Q: The target is an MbcA/ParS/Xre antitoxin family protein from Pseudoalteromonas.

Target sequence: MTEKNNIKTSSPDFLCVVTSGTLSFKSSHLDEIKLIREGIKAEGVLELAKSLNWSIDYTAKALGTTSRTLRFFKNKPLNQKLSENAIEIARLSSFGIEYFNSIEAWGEWLNRPSFHFNALPPYCFLQSIRGRYLIKYIIQKLRFGFTA

Starting minibinder: GPTPKERKLQRQIRRAQKNAEVYRKEAEEAEEEARRTGDPKVARKAQFDRAMHELFLMLVTILEGMLAEAERARQ

Folding the sequences together gives this model.
């Protein structure tokens, strides 16, 4: 855990959290594809939510599902779409926390209406592949500027 | 008819389209001026305006996808 320079990077491995230890950021893409096809359990999603300080309702909306579905599938695999969304939100959150330097700042940024998101909170875009691409794109532009 | 969610998305799409058009016009004007003057400050403004135009076009596409999804869910 203790890599050199940056104690603020000691946040959890969110991929490990959401997959209940099955994957980590060191896992191969093939291992990830296999798990997505099998389905992650909703309990891993609930642990991710706890780590991010997100309510069950907030997390369900970010995944594009309902709290009822997450509770129903607590001990069962989620479908492939929801499993992939959960893994990608875990990756995106690691990326966002790296930029914003804390779980709290990441959450605050996600909830704050932003001109770059058409005056909507970035949170509204978490549930889709293109929405998550836009979030990552905007964070990179905030980091490096909007000009090529 | 359209739900409140769908109406909100329709308004958001119109807003994003307006912003895309504003930045398209700004980019074209700044690009033309940069060509005429060679001024690097104007060239940087042109690049920024073009990037913002492209961003709002991306937003239109995403919001249209959300609207289509909401319409399908209503069926």
């Amino acid at each position: 855990m203790t890599e050199k320079n940056n104690i603020k990077t000691s946040s959890p491995d969110f991929l490990c959290v959401v997959t209940s230890g099955t994957l980590s950021f060191k896992s191969s893409h093939l291992d990830e594809i296999k798990l997505i096809r099998e389905g992650i359990k909703a309990e891993g999603v609930l642990e991710l939510a706890k780590s991010l300080n997100w309510s069950i309702d907030y997390t369900a909306k970010a995944l594009g599902t309902t709290s009822r579905t997450l509770r129903f599938f607590k001990n069962k695999p989620l479908n492939q779409k929801l499993s992939e969304n959960a893994i990608e939100i875990a990756r995106l959150s690691s990326f966002g926390i790296e930029y914003f330097n804390s779980i709290e700042a990441w959450g605050e940024w996600l909830n704050r209406p932003s001109f770059h998101f058409n005056a909507l909170p970035p949170y509204c875009f978490l549930q889709s592949i293109r929405g998550r691409y836009l979030i990552k794109y905007i964070i990179q532009k905030l980091r490096f500027g909007f000009t090529a | 008819g359209p739900t409140p969610k769908e109406r909100k998305l329709q308004r958001q799409i119109r807003r994003a389209q307006k912003n895309a058009e504003v930045y398209r016009k700004e980019a074209e004007e700044a690009e033309e001026e940069a060509r005429r003057t060679g001024d690097p400050k104007v060239a940087r403004k042109a690049q920024f305006d073009r990037a913002m135009h492209e961003l709002f076009l991306m937003l239109v596409t995403i919001l249209e996808g959300m609207l289509a999804e909401a319409e399908r869910a209503r069926q």

A: All structures here are computed, so every effect on binding is a prediction rather than a measurement.

Q: What happens with Leu55→Glu and Ile62→Lys in the binder's second helix?

A: Leu55 starts against the target's His116 and Ile138, and Ile62 against its Phe125, Arg130 and Leu134. The modelled interface deteriorates sharply. The binder cannot be placed reliably, probably because two charges suit this largely nonpolar surface poorly.

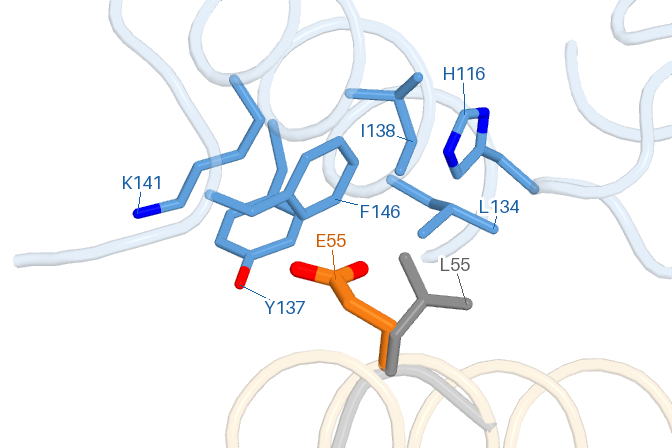
Leu55→Glu overlaid on the parent's pose near target His116 and Ile138, with the old side chain gray, the new orange and target residues blue. Dashes in these pictures mark polar contacts in a single prediction; only those that persist from model to model count as bonds in the text.

Q: What about Gln47→Lys alone?

A: Gln47 only grazes target Thr147. This mutation is computed to be favorable and enters the parent sequence. Lysine makes fuller contact with Thr147, perhaps through its longer reach.

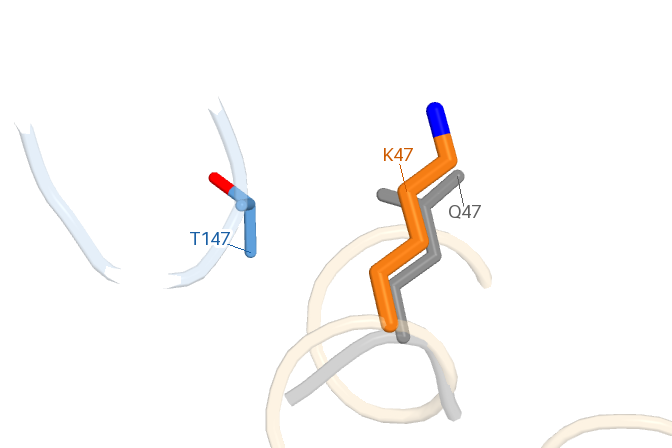
Gln47→Lys beside target Thr147.

Q: How do Phe56→Tyr and Thr61→Tyr fare on that background?

A: Phe56 rests on target Phe115, and Thr61 on target Arg130. The pair is computed to be strongly unfavorable. Tyr56 hydrogen-bonds to the Phe115 backbone and meets target Asn118, while Tyr61 adds a hydrogen bond to Arg130. However, binder Met52 loses target Phe146, so the new bonds may come at the expense of nonpolar packing.

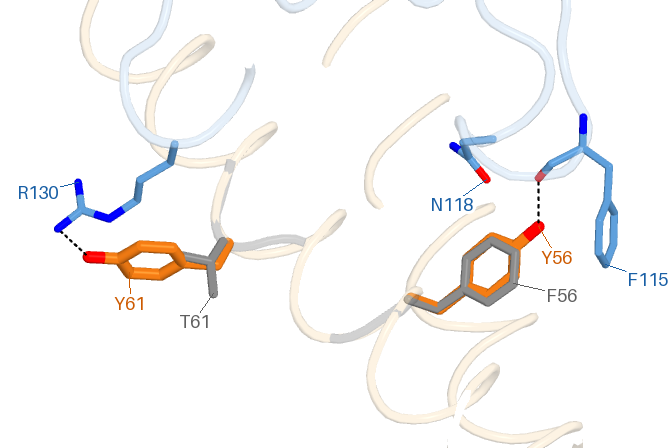
Phe56→Tyr and Thr61→Tyr with target Phe115, Asn118 and Arg130.

Q: And Leu55→Gly with Ile62→Val?

A: Leu55 again contacts target His116 and Ile138, and Ile62 target Phe125, Arg130 and Leu134. The modelled interface improves, and both mutations are kept. Gly55 just brushes target Leu134 and Tyr137, and Val62 trades Leu134 for target Gly131. Binder Glu54 gains a hydrogen bond to Tyr137, and binder Met58 reaches Leu134. Smaller residues may let the helix settle closer, though neither mutation can be credited alone.

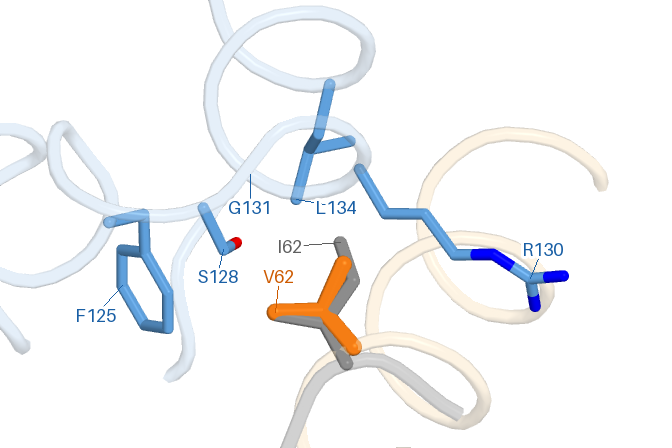
Ile62→Val among target Phe125, Arg130, Gly131 and Leu134.

Q: What comes of Glu54→Asn with Phe56→Tyr?

A: Glu54 makes that hydrogen bond to target Tyr137, and Phe56 lies against target Phe115. This variant is computed to be far less favorable than the parent sequence. No dependable binding arrangement emerges. Asparagine may be too short to reach Tyr137, but the tyrosine could also be responsible.

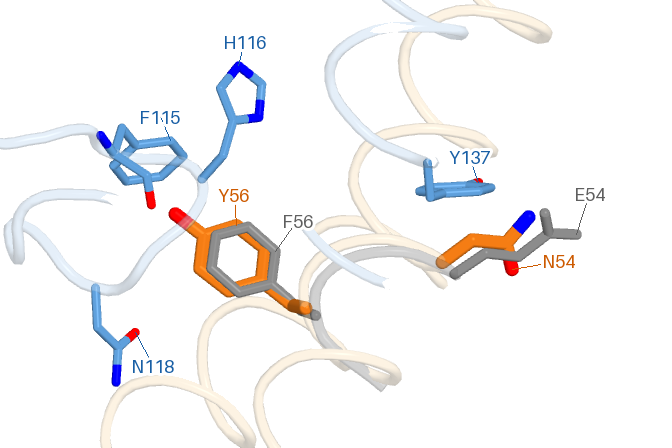
Glu54→Asn and Phe56→Tyr overlaid on the parent's pose near target Phe115 and Tyr137.

Q: How about Phe48→Ile and Leu59→Gln?

A: Phe48 touches target Phe146, while Leu59 nestles among target Phe117, Asn118, Phe125 and Leu134. The modelled interface deteriorates greatly, leaving the binder's placement uncertain. A polar amide in that oily cluster is a plausible cause, as is losing the ring at position 48.

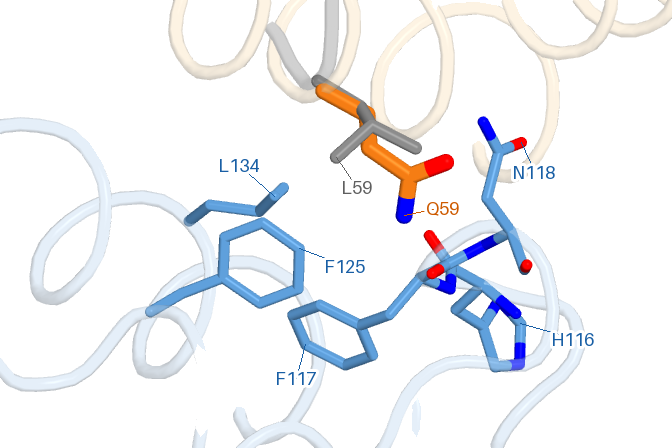
Leu59→Gln overlaid on the parent's pose among target Phe117, Phe125 and Leu134.

Q: What do Arg15→Leu and Phe48→Tyr do?

A: Arg15, on the first helix, leans on target Asn118, and Phe48 on target Phe146. Together the mutations are computed to be favorable, and both join the parent sequence. Each new residue keeps the same partner, so the contacts explain neither the gain nor which mutation supplies it.

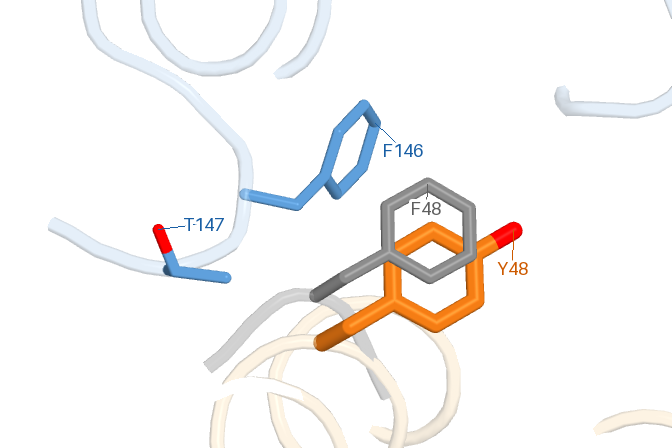
Phe48→Tyr beside target Phe146 and Thr147.

Q: Next, Gln12→Asn with Gly55→Val?

A: Gln12 hydrogen-bonds to target Asn118 through both backbone and side chain, and touches target Leu120. Gly55 skims target Leu134 and Tyr137. There is a large deterioration in the modelled interface. The shorter Asn12 retains only the backbone bond. Val55 meets target His116, Tyr137 and Ile138, but binder Ala51 loses its backbone hydrogen bond to Tyr137 and binder Phe56 loses His116, suggesting that valine props the helix away.

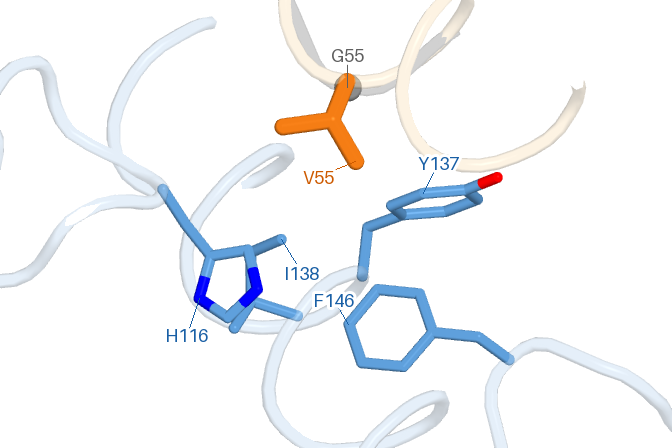
Gly55→Val near target His116, Tyr137 and Ile138.

Q: And if Gln12→Met accompanies Phe56→Tyr?

A: Gln12 has those contacts with target Asn118 and Leu120, and Phe56 sits against target Phe115 and His116. The combination is computed to be highly unfavorable. Met12 keeps Leu120 but loses the hydrogen bonds, and Tyr56 again turns to the Phe115 backbone and Asn118. Either change could be costly; Tyr56 recurs in poor variants, but never by itself.

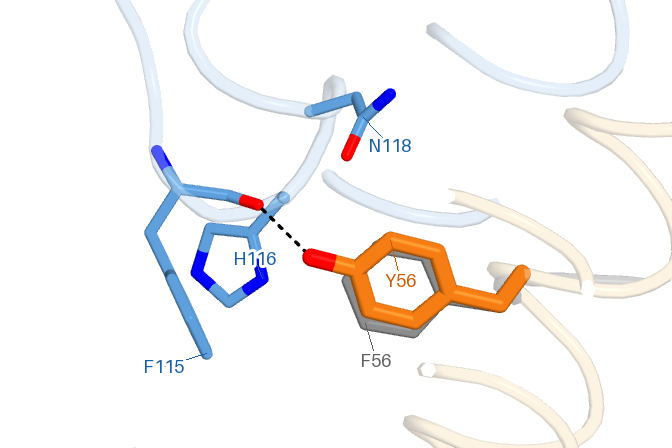
Phe56→Tyr with target Phe115, His116 and Asn118.

Q: What is the effect of Tyr23→His and Met58→Glu?

A: Tyr23 reaches from the first helix to target Phe115, and Met58 lies across target Tyr133, Leu134 and Tyr137. The modelled interface deteriorates severely, and no trustworthy placement is found. Burying a carboxylate on that hydrophobic patch is probably expensive, and histidine may cover Phe115 less well.

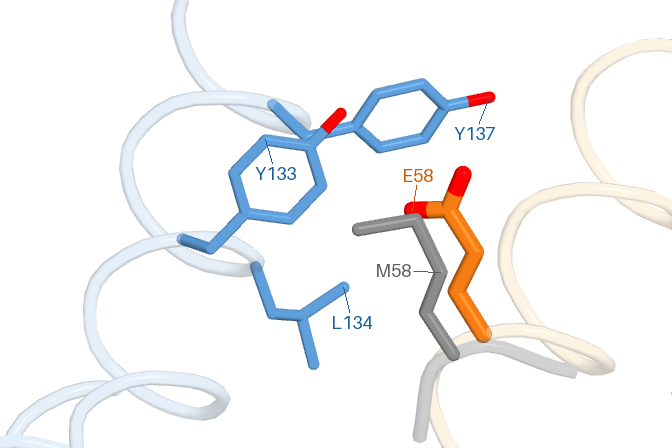
Met58→Glu beside target Tyr133, Leu134 and Tyr137.

Q: Where do Met52→Gln and Thr61→Arg lead?

A: Met52 spans target Phe115, His116 and Phe146, and Thr61 meets target Arg130. This variant is computed to be very unfavorable. The binder adopts a different pose, with Gln52 hydrogen-bonding to target Ser114, His116 and the Phe115 backbone, and Arg61 finding no lasting partner. Glutamine may favor polar partners over the original packing, while Arg130 may repel the new arginine.

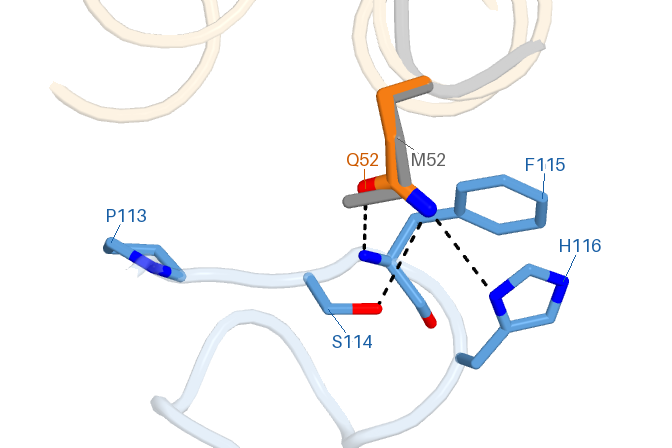
Met52→Gln near target Ser114, Phe115 and His116, with the parent overlaid on the new pose.

Q: What about Leu63→Gln and Glu69→Gln?

A: Leu63 covers part of target Phe125, and Glu69 forms a salt bridge with target Lys81. Here the modelled interface deteriorates substantially. Gln63 only skirts target Asn118, Leu120 and Phe125, and Gln69 makes no persistent contact. Binder Ala51 and Phe56 also lose target Phe146 and His116, respectively. Giving up both nonpolar packing and a charge pair likely explains the result.

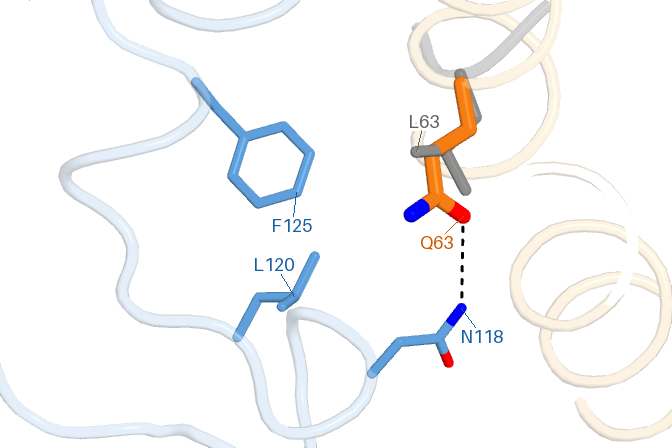
Leu63→Gln near target Asn118, Leu120 and Phe125.

Q: How does Asn19→Asp with Gly55→Leu turn out?

A: Both old residues make only light contact, Asn19 with target Phe115 and Asn118, and Gly55 with target Leu134 and Tyr137. The result is computed to be strongly unfavorable. Asp19 still grazes Asn118, and the restored leucine meets target His116, Ile138 and Phe146. As with valine, binder Ala51 loses its bond to Tyr137 and binder Phe56 loses His116, which points to crowding.

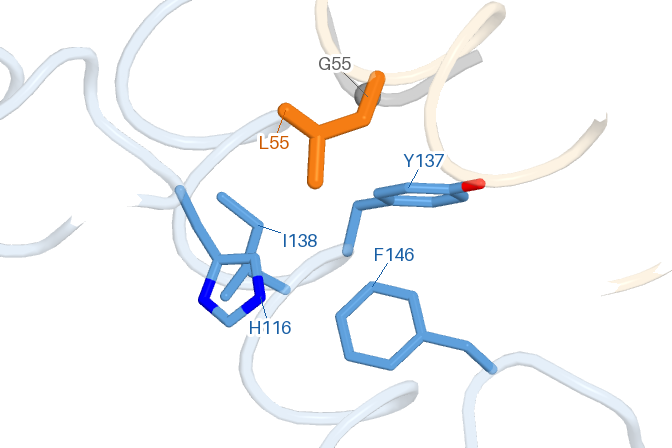
Gly55→Leu among target His116, Tyr137, Ile138 and Phe146.

Q: And Arg44→Met with Leu59→Phe?

A: Arg44 brushes target Thr147, and Leu59 sits among target Phe117, Asn118, Phe125 and Leu134. A steep deterioration of the modelled interface follows. The binder shifts: Phe59 lies against target Leu120 and Cys124, Met44 has no stable partner, and Thr61 leaves target Arg130. The ring is probably too bulky for leucine's site.

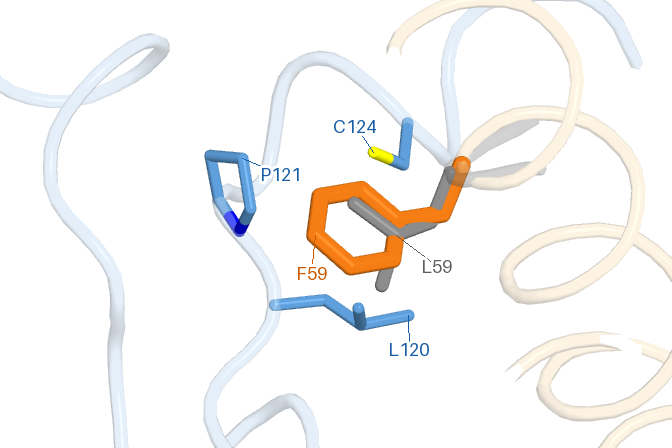
Leu59→Phe near target Leu120, Pro121 and Cys124, with the parent overlaid on the new pose.

Q: What does Ala51→Glu do alone?

A: Ala51 bonds through its backbone to target Tyr137 and touches target Lys141 and Phe146. The modelled interface is about as good as before, so the parent sequence stays. Glu51 keeps the backbone bond and adds a salt bridge to Lys141, but losing Phe146 may offset that.

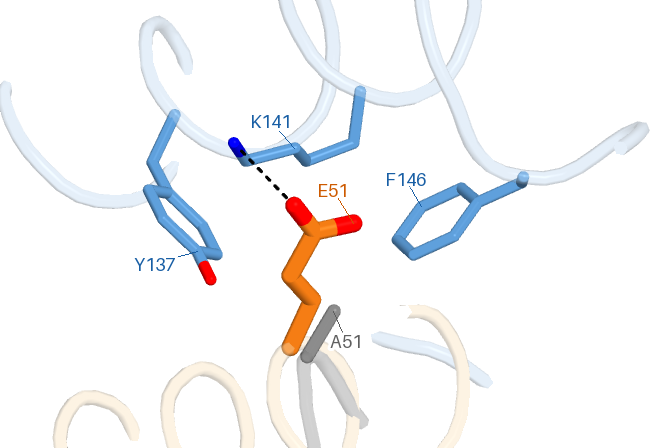
Ala51→Glu with target Tyr137, Lys141 and Phe146.

Q: What if Asn19→Asp comes with Gly55→Glu?

A: Asn19 lightly touches target Phe115 and Asn118, as Gly55 does target Leu134 and Tyr137. This pairing is computed to be much less favorable. Asp19 stays near Asn118, while Glu55 hydrogen-bonds to target His116, touches target Ile138 and forms a salt bridge with target Lys141. Yet the binder loses Leu15's contact with Asn118, Ala51's bond to Tyr137 and Phe56's contact with His116. Bulk at position 55 again seems disruptive, although Asp19 may contribute.

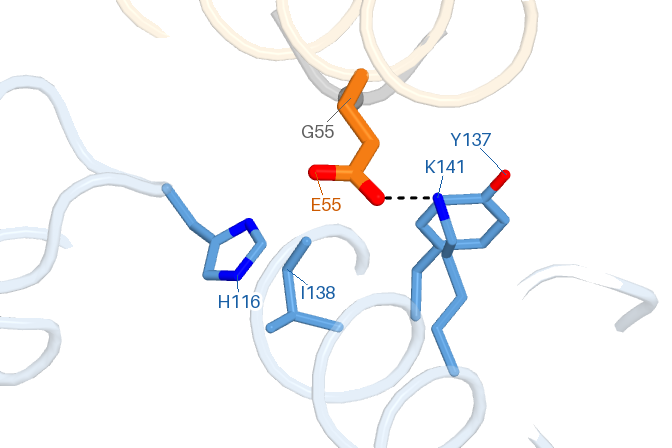
Gly55→Glu near target His116, Ile138 and Lys141.

Q: How does Leu15→Val compare?

A: Leu15 rests against target Asn118. The mutation is computed to be roughly neutral and is not kept. Valine makes the same contact, so the smaller side chain apparently suffices.

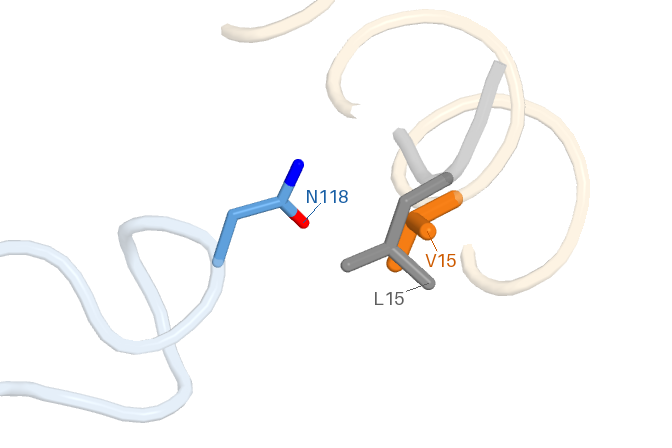
Leu15→Val beside target Asn118.

Q: And Lys47→Glu?

A: In the current parent sequence, Lys47 only glances off target Phe146. The modelled interface holds about level, and lysine stays. Glu47 has no consistent partner, and binder Ala51 loses Phe146. Tolerance of the reversal suggests that charge matters little here.

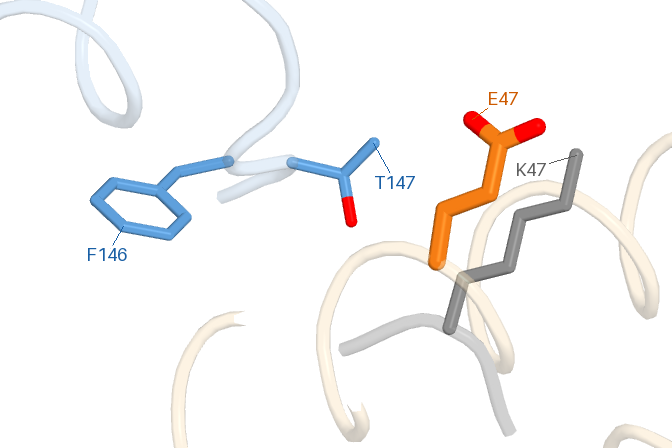
Lys47→Glu near target Phe146 and Thr147.

Q: Which design comes out best overall?

A: It carries Arg15→Leu, Gln47→Lys, Phe48→Tyr, Leu55→Gly and Ile62→Val. Its interface is confidently modelled and is computed to be far more favorable than the starting one.

Its sequence: GPTPKERKLQRQIRLAQKNAEVYRKEAEEAEEEARRTGDPKVARKAKYDRAMHEGFLMLVTVLEGMLAEAERARQ

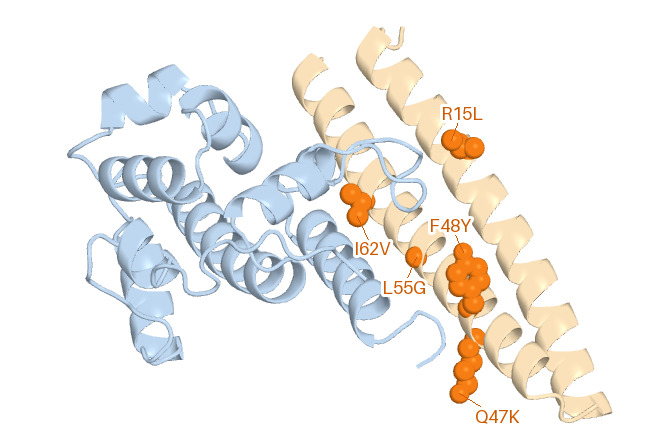
The whole final complex, with the target pale blue, the binder pale orange and side chains that differ from the start as orange spheres.

Q: What does this target want from a binder?

A: The predictions favor a closely fitting, mostly nonpolar second helix. Binder Tyr48, Met52 and Phe56 cover the target patch formed by Phe115, His116 and Phe146. Binder Met58, Leu59, Val62, Leu63 and Met66 supply aliphatic or methionine side chains around target Phe125, Leu134 and Tyr137. Glycine at binder position 55, alongside valine at 62, appears to permit the close approach.

Around this core, the favored design keeps polar links from binder Gln12 to target Asn118, from binder Glu54 and the Ala51 backbone to target Tyr137, and from binder Glu69 to target Lys81. Binder positions 15, 47 and 51 tolerate some variation.

The predictions argue against charges or amides in the binder's nonpolar face, added bulk at 55, 59 or 61, and tyrosine at 56, though these warnings all rest on paired mutations. A new hydrogen bond or salt bridge seems to offer little when it displaces the surrounding packing.